Scientist: How does a binder grip a helical surface where nonpolar side chains lie among arginines and other polar groups? The target is a glutaredoxin family protein from Methylobacteriaceae.

Target sequence: MQIRIFGQPDCVWCARAKALCETRAYDHSYTDLTQDSAARAALVERLGADKFPVPQIFVGDRLVGGFTQLALADNSGELQQMIGGE

Starting minibinder: GSSLSDEELERRLAEVAERSRNDLEVLYRFFEENPDFAEQLYRLFKARVERGEFGPWARADVALHDRFSKQIPEEEAAEDLAYGAVLAAQYMRQ

Co-folded model of the target and the binder:
């Protein structure tokens, strides 16, 4: 399972999420929502909301949340389990 | 006063960790509500990391946290301090 980060430029928490993945050598992708209107529309539909904070982070199709949720999952070992398929 | 000794910080961490059953989300909420304690705990943790007590992952965590704390706006400071304290708790509550 890959970590998928949806964020925007000048977002400190988005940069933190990406840096965490880089530091841990986790496979991840980063999508800039200001440059990808289709991705933004898909998130609006998935979250059921026109406005939402960034970053929005998934492991595969499972919503993790923002940076804090990613970091807590990493620290608890849950993130490694999600990546490994449960 | 407002400053706790290293021993007092560690004792209080142990009490909170026991009460929360080491649930990191519960700890995060506690630290968010107690930013002075969170900040002091992180400073203690960082000093211990600098002495080499926890290994390279802890050093990387401190470096990452410190790098981004400089960029956090004041209205998000409590969240940042709480995350720093969770890092500390992760390594110190063994």
């Amino acid at each position: 399972m890959q970590i998928r980060i949806f964020g925007q430029p000048d977002c400190v928490w988005c940069a933190r999420a990406k840096a965490l993945c880089e530091t841990r050598a986790y496979d991840h992708s980063y999508t800039d929502l200001t440059q990808d209107s289709a991705a933004r529309a898909a998130l609006v539909e998935r979250l059921g909301a026109d406005k939402f904070p960034v970053p929005q982070i998934f492991v595969g199709d499972r919503l993790v949340g923002g940076f804090t949720q990613l970091a807590l999952a990493d620290n608890s070992g849950e993130l490694q389990q999600m990546i490994g398929g449960e | 006063g407002s400053s706790l000794s290293d021993e007092e910080l560690e004792r209080r961490l142990a009490e909170v960790a026991e009460r929360s059953r080491n649930d990191l989300e519960v700890l995060y909420r506690f630290f968010e509500e107690n930013p002075d304690f969170a900040e002091q705990l992180y400073r203690l943790f960082k000093a211990r990391v600098e002495r080499g007590e926890f290994g390279p992952w802890a050093r990387a965590d401190v470096a990452l946290h410190d790098r981004f704390s400089k960029q956090i706006p004041e209205e998000e400071a409590a969240e940042d301090l709480a995350y720093g304290a969770v890092l500390a708790a992760q390594y110190m509550r063994q």

Colleague: It must cover the greasy patches while giving the polar groups partners. All structures and binding effects here are computed predictions, not experimental measurements.

Scientist: What does Tyr28→Leu in the binder do?

Colleague: It brings a predicted gain and is kept. Both side chains rest against the target's Thr68, so the smaller leucine may simply fit there more comfortably.

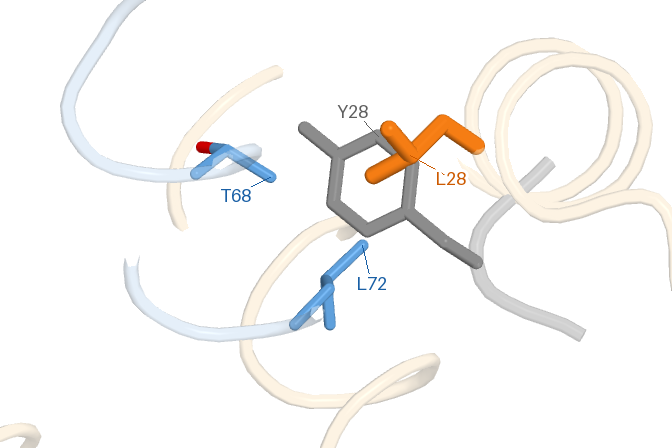
Tyr28→Leu near Thr68 and Leu72, with the old side chain gray, the new orange and target residues blue. Here and below, any dashes link polar atoms that lie close in one sampled model; the discussion ignores those that don't recur across predictions.

Scientist: And Gln71→Glu/Tyr91→Trp?

Colleague: This mutant is less likely to bind, by the model. Position 71 still touches the target's Val12, but tryptophan loses the packing and hydrogen bond Tyr91 makes with the target's Asn75. That may be the cost, though the new charge could contribute.

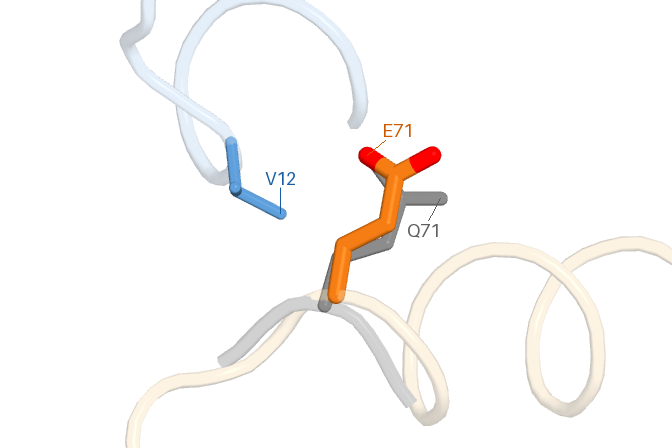
Gln71→Glu beside the target's Val12.

Scientist: What about Leu28→Tyr/Gln71→Phe/Val86→Ala?

Colleague: A predicted loss. Phe71 keeps contact with the target's Val12, while Ala86 only grazes the target's Leu72, which valine packs against. Restoring Tyr28 also undoes the earlier gain, so alanine need not be responsible.

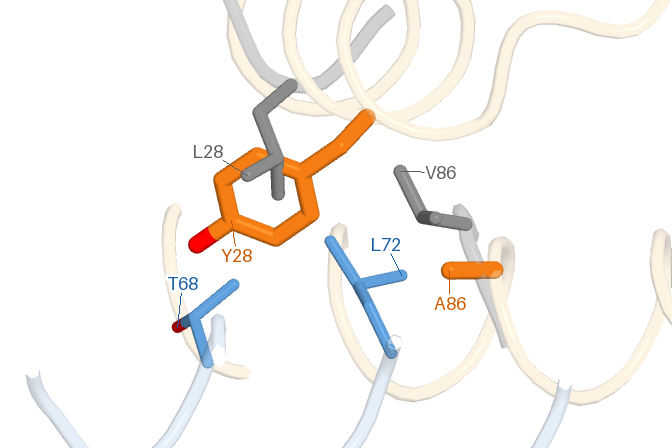
Leu28→Tyr and Val86→Ala with the target's Thr68 and Leu72.

Scientist: How does Trp57→Gln/Leu64→Val/Asp80→Leu fare?

Colleague: The predicted loss is large, with no reliable placement of the binder. Originally, Trp57 lies against the target's Arg24, Leu64 covers its Ala19 and Leu20, and Asp80 forms a salt bridge with its Arg16. Leucine cannot supply that charge, but all three changes are suspects.

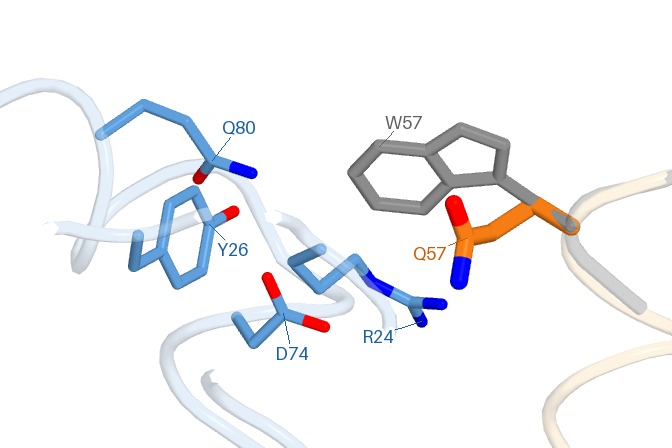
Trp57→Gln, overlaid on the earlier pose, near the target's Arg24 and Tyr26.

Scientist: And Glu25→Gln/Trp57→Glu/His65→Gln?

Colleague: Much less likely to bind, by the model, and the pose is uncertain. Besides replacing Trp57, it alters the hydrogen-bond partners of the target's Gln69 and Arg16, Glu25 and His65 respectively. Glutamine can hydrogen-bond too, but perhaps not with the same geometry.

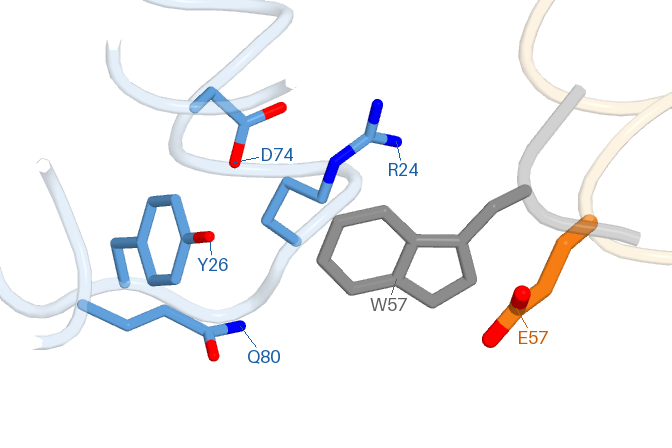
Trp57→Glu near the target's Arg24 and Tyr26.

Scientist: What happens with Glu76→Tyr/Tyr91→Arg?

Colleague: A large predicted loss, leaving no trustworthy pose. Glu76 hydrogen-bonds to the target's Trp13, and Tyr91 to its Asn75. A carboxylate suits the indole NH of tryptophan, and a bulky phenol may substitute poorly.

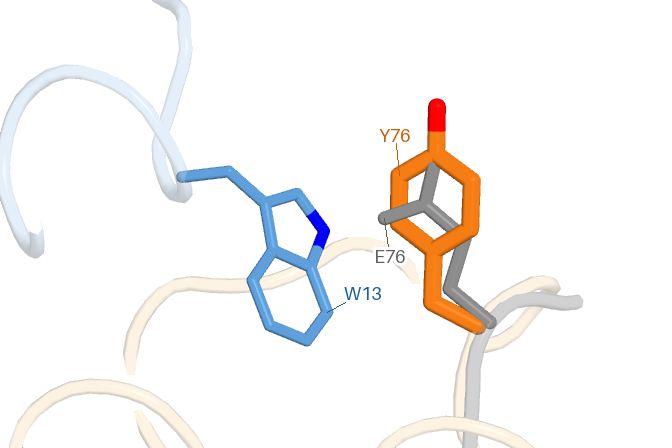
Glu76→Tyr, overlaid on the earlier pose, beside the target's Trp13.

Scientist: And Glu25→Asp/Glu79→Ile?

Colleague: The model predicts a heavy loss and cannot settle the binder's position. Aspartate may be too short for Glu25's hydrogen bond to the target's Gln69, while branched isoleucine may not lie along the target's Trp13 as Glu79 does.

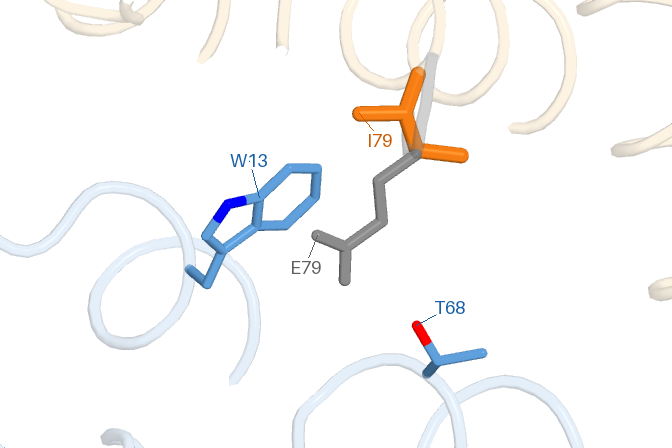
Glu79→Ile with the target's Trp13 and Thr68.

Scientist: What comes of Leu24→Lys/Trp57→Thr?

Colleague: A predicted gain, and both changes carry forward. Lysine packs against the target's Leu72 as leucine does, presumably through its hydrocarbon stem. Thr57 hardly reaches the target's Arg24, so tryptophan's contact there appears dispensable. Neither change can take sole credit.

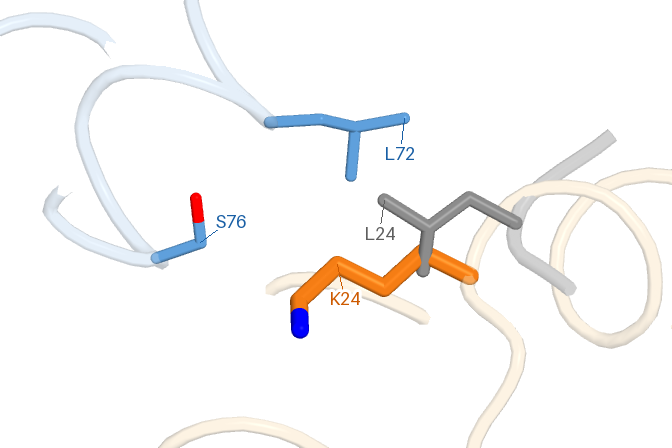
Leu24→Lys near the target's Leu72 and Ser76.

Scientist: How about Leu64→Ala/Glu76→Pro?

Colleague: Binding becomes far less likely, by the model, with no dependable pose. Alanine probably leaves the target's Ala19 and Leu20 poorly covered. Proline cannot reproduce Glu76's side-chain hydrogen bond to the target's Trp13, and it constrains the backbone.

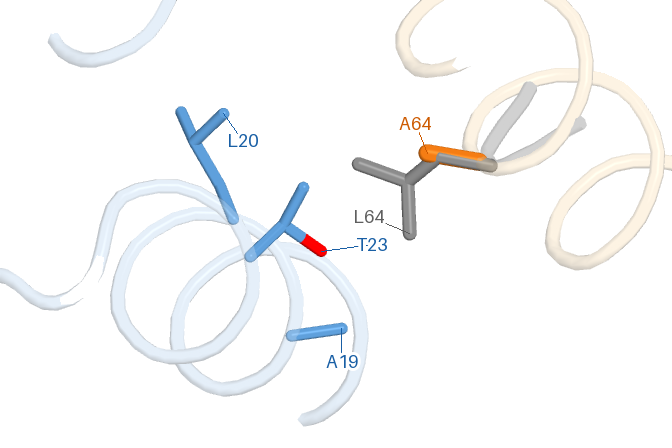
Leu64→Ala, overlaid on the earlier pose, with the target's Ala19, Leu20 and Thr23.

Scientist: And Arg67→Phe alone?

Colleague: A large predicted loss, with the binding arrangement unresolved. Arg67 only brushes the target's Ala19, so its contacts don't explain this. A rigid nonpolar ring may be unsuitable at this edge of the interface.

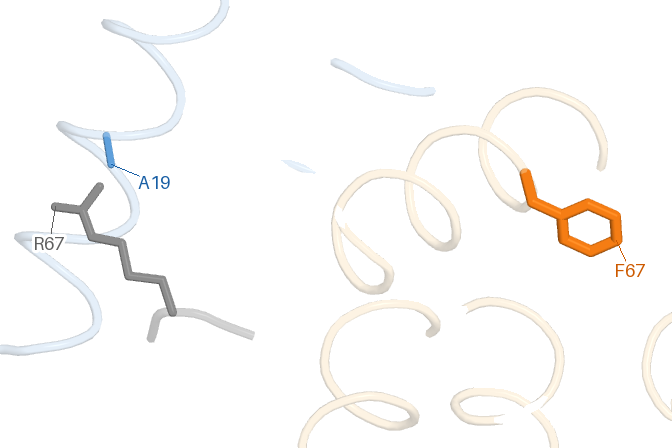
Arg67→Phe, overlaid on the earlier pose, near the target's Ala19.

Scientist: What does Gln71→Lys do?

Colleague: Predicted binding is essentially unchanged, and the best design so far keeps glutamine. Like glutamate and phenylalanine, lysine maintains contact with the target's Val12, suggesting that this contact needs no particular end group.

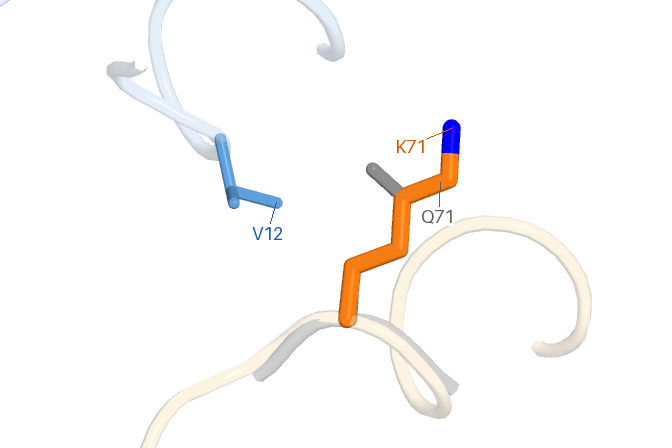
Gln71→Lys beside the target's Val12.

Scientist: And Leu28→Lys/Leu64→Ile/Asp80→Glu?

Colleague: That gives a steep predicted loss and no convincing pose. Lysine puts charge where Leu28 meets the target's Thr68. Isoleucine alters the shape facing the target's Ala19 and Leu20, and glutamate lengthens the acid paired with its Arg16. Even conservative changes might spoil a close fit.

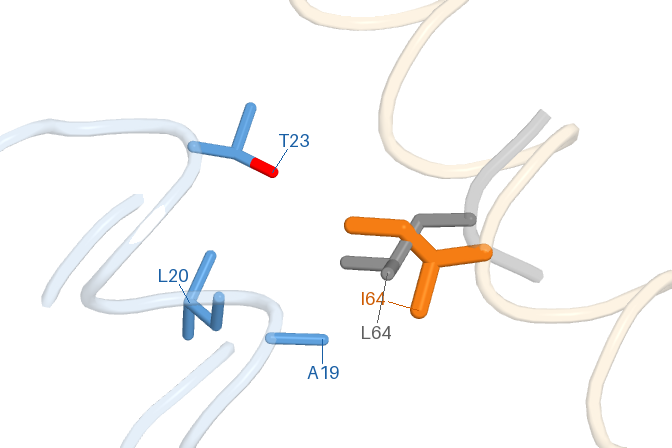
Leu64→Ile with the target's Ala19, Leu20 and Thr23.

Scientist: What about Asp61→Tyr/Tyr83→Asn?

Colleague: By the model, it is much less likely to bind, and its placement is unclear. It removes the acid that pairs with the target's Arg24 and the ring that covers its Phe67 and Ala71. Either could matter.

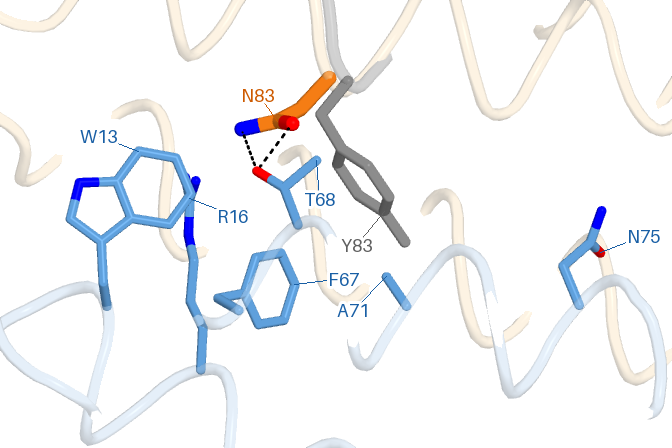
Tyr83→Asn among target residues including Phe67 and Ala71.

Scientist: And Thr57→Met/Phe68→Trp?

Colleague: The predicted loss is severe, without a credible pose. Thr57 makes little contact, whereas Phe68 nestles among the target's Val12, Ala15, Arg16 and Ala19. Tryptophan may be too big for that space, though methionine's effect is not separated.

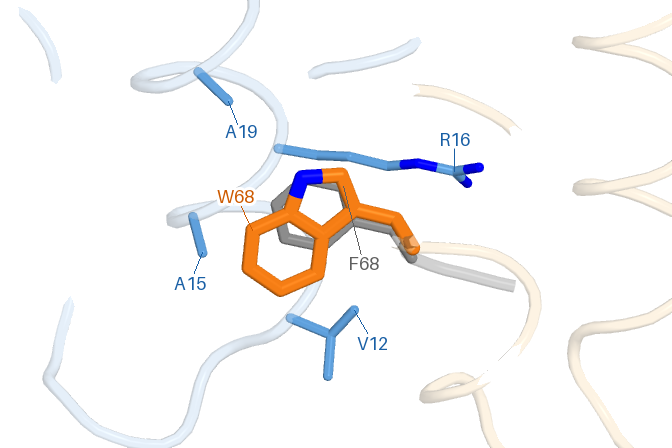
Phe68→Trp with the target's Val12, Ala15, Arg16 and Ala19.

Scientist: How does Glu25→Tyr/Phe68→Tyr/Asp80→Leu do?

Colleague: A large predicted loss, with no well-defined complex. Glu25 is only marginally touching the target's Gln69 in the best design so far. Likelier causes are a hydroxyl added to Phe68's largely nonpolar surroundings and the removal of Asp80's salt bridge to the target's Arg16.

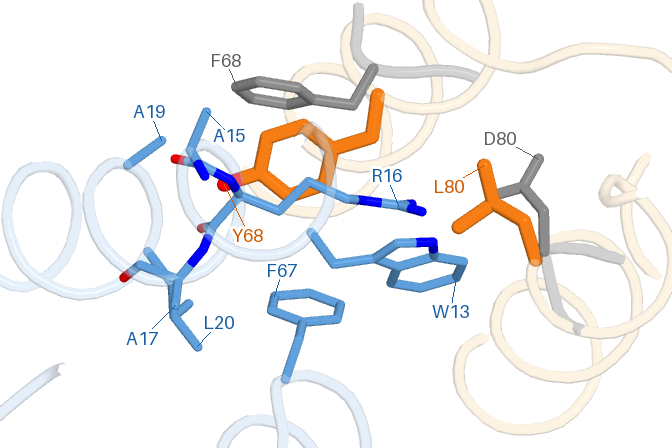
Phe68→Tyr and Asp80→Leu, overlaid on the earlier pose, near the target's Trp13, Arg16 and Ala19.

Scientist: And Leu41→Ala/Gly84→Ala?

Colleague: This mutant is more likely to bind, by the model, and both changes stay. Neither position steadily touches the target, before or after. Elsewhere, the binder's Lys24 gains a salt bridge to the target's Glu78, while Leu28 and Tyr83 reach the target's Leu72. Alanine favors helices more than glycine does, so the benefit may come through the binder's own structure.

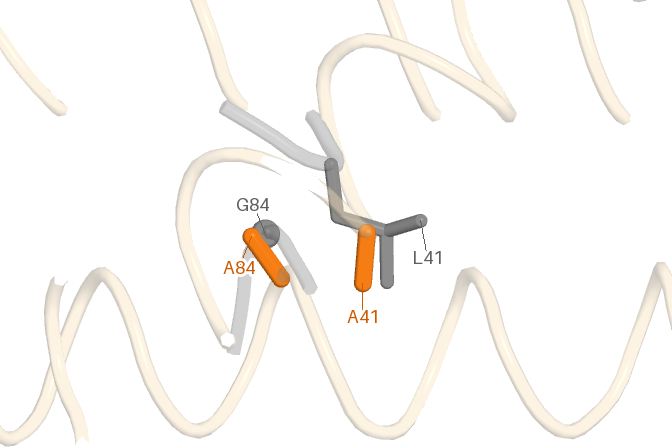
Leu41→Ala and Gly84→Ala, with no target residue near enough to draw.

Scientist: What of Leu9→Val/Leu81→Arg/Val86→Ala?

Colleague: A predicted gain, so all three are retained. Positions 9 and 81 make no lasting target contact, and here Ala86 still packs against the target's Leu72. The binder's Gln90 gains a hydrogen bond to that leucine's backbone, and Phe68 picks up the target's Val12. At the target's Asn75, Gln94 gains a hydrogen bond, while Tyr91 loses one and Gln90 loses packing. This suggests a slight resettling, attributable to no single change.

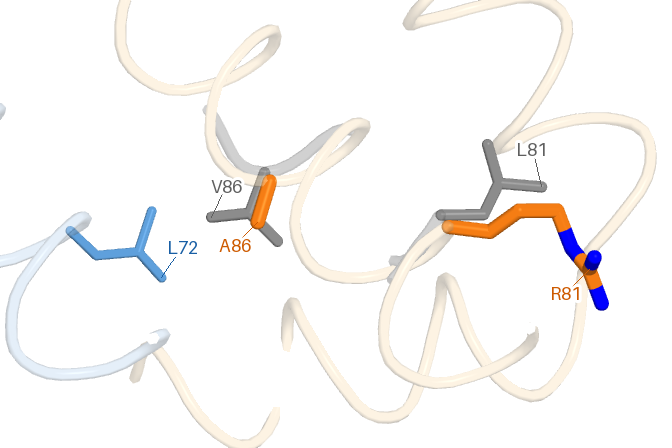
Val86→Ala and Leu81→Arg, shown with the target's Leu72.

Scientist: And Asp61→Ser/Tyr83→Ile?

Colleague: A large predicted loss. Serine hydrogen-bonds to the target's Arg24 but cannot form aspartate's salt bridge. Isoleucine keeps the target's Phe67 and Thr68 and adds its Trp13, yet gives up its Ala71 and Leu72. The binder's Phe68 and Ile72 also slip off the target's Val12. A few new contacts apparently cannot compensate.

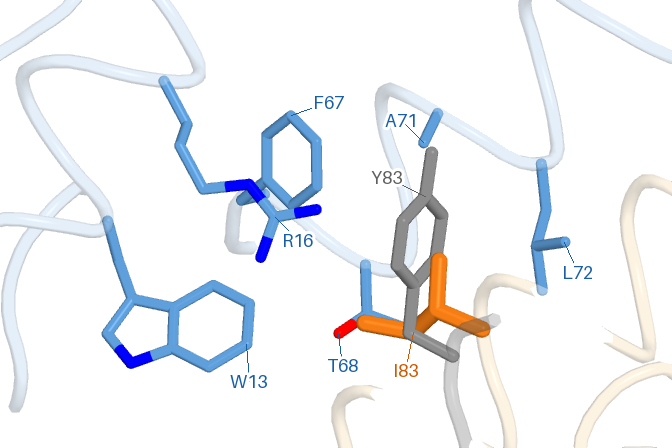
Tyr83→Ile among the target's Trp13, Arg16, Phe67, Thr68, Ala71 and Leu72.

Scientist: Which design comes out best overall?

Colleague: The one carrying Leu9→Val/Leu24→Lys/Tyr28→Leu/Leu41→Ala/Trp57→Thr/Leu81→Arg/Gly84→Ala/Val86→Ala. It shows a large predicted gain over the start, with a confidently modelled interface.

Final sequence: GSSLSDEEVERRLAEVAERSRNDKEVLLRFFEENPDFAEQAYRLFKARVERGEFGPTARADVALHDRFSKQIPEEEAAEDRAYAAALAAQYMRQ

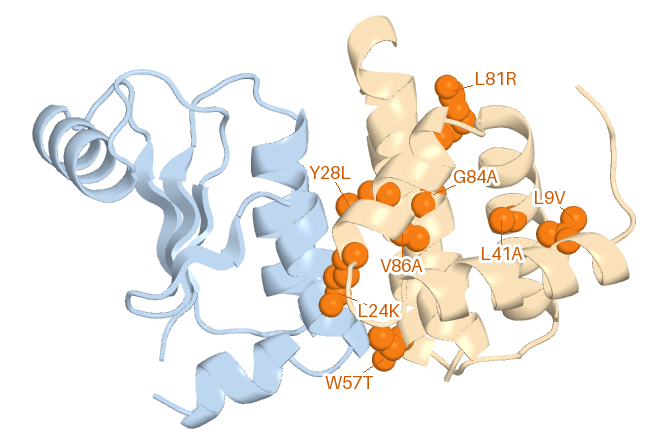
The final complex, with the target pale blue, the binder pale orange and changed side chains as orange spheres.

Scientist: So what does this target want from a binder?

Colleague: The predictions favor well-fitted nonpolar packing flanked by charge pairs. Phe68 covers the target's Val12, Ala15 and Ala19, Leu64 its Ala19 and Leu20, and Tyr83 its Phe67, Ala71 and Leu72. Leucine beats tyrosine at binder position 28, against the target's Thr68.

Short acids, Asp61 and Asp80, suit the target's Arg24 and Arg16, and Lys24 meets its Glu78. Glu76 and Glu79 engage the target's Trp13, Glu25 its Gln69, and Gln90 and Gln94 its Asn75. Binder position 57 needs no large ring, position 71 accepts glutamine or lysine, and positions away from the interface can matter too.

Most evidence comes from combined changes, but the predictions argue against enlarging Phe68, reshaping Leu64, shrinking Tyr83, removing the acids that face the target's arginines and Trp13, or replacing Arg67 with phenylalanine.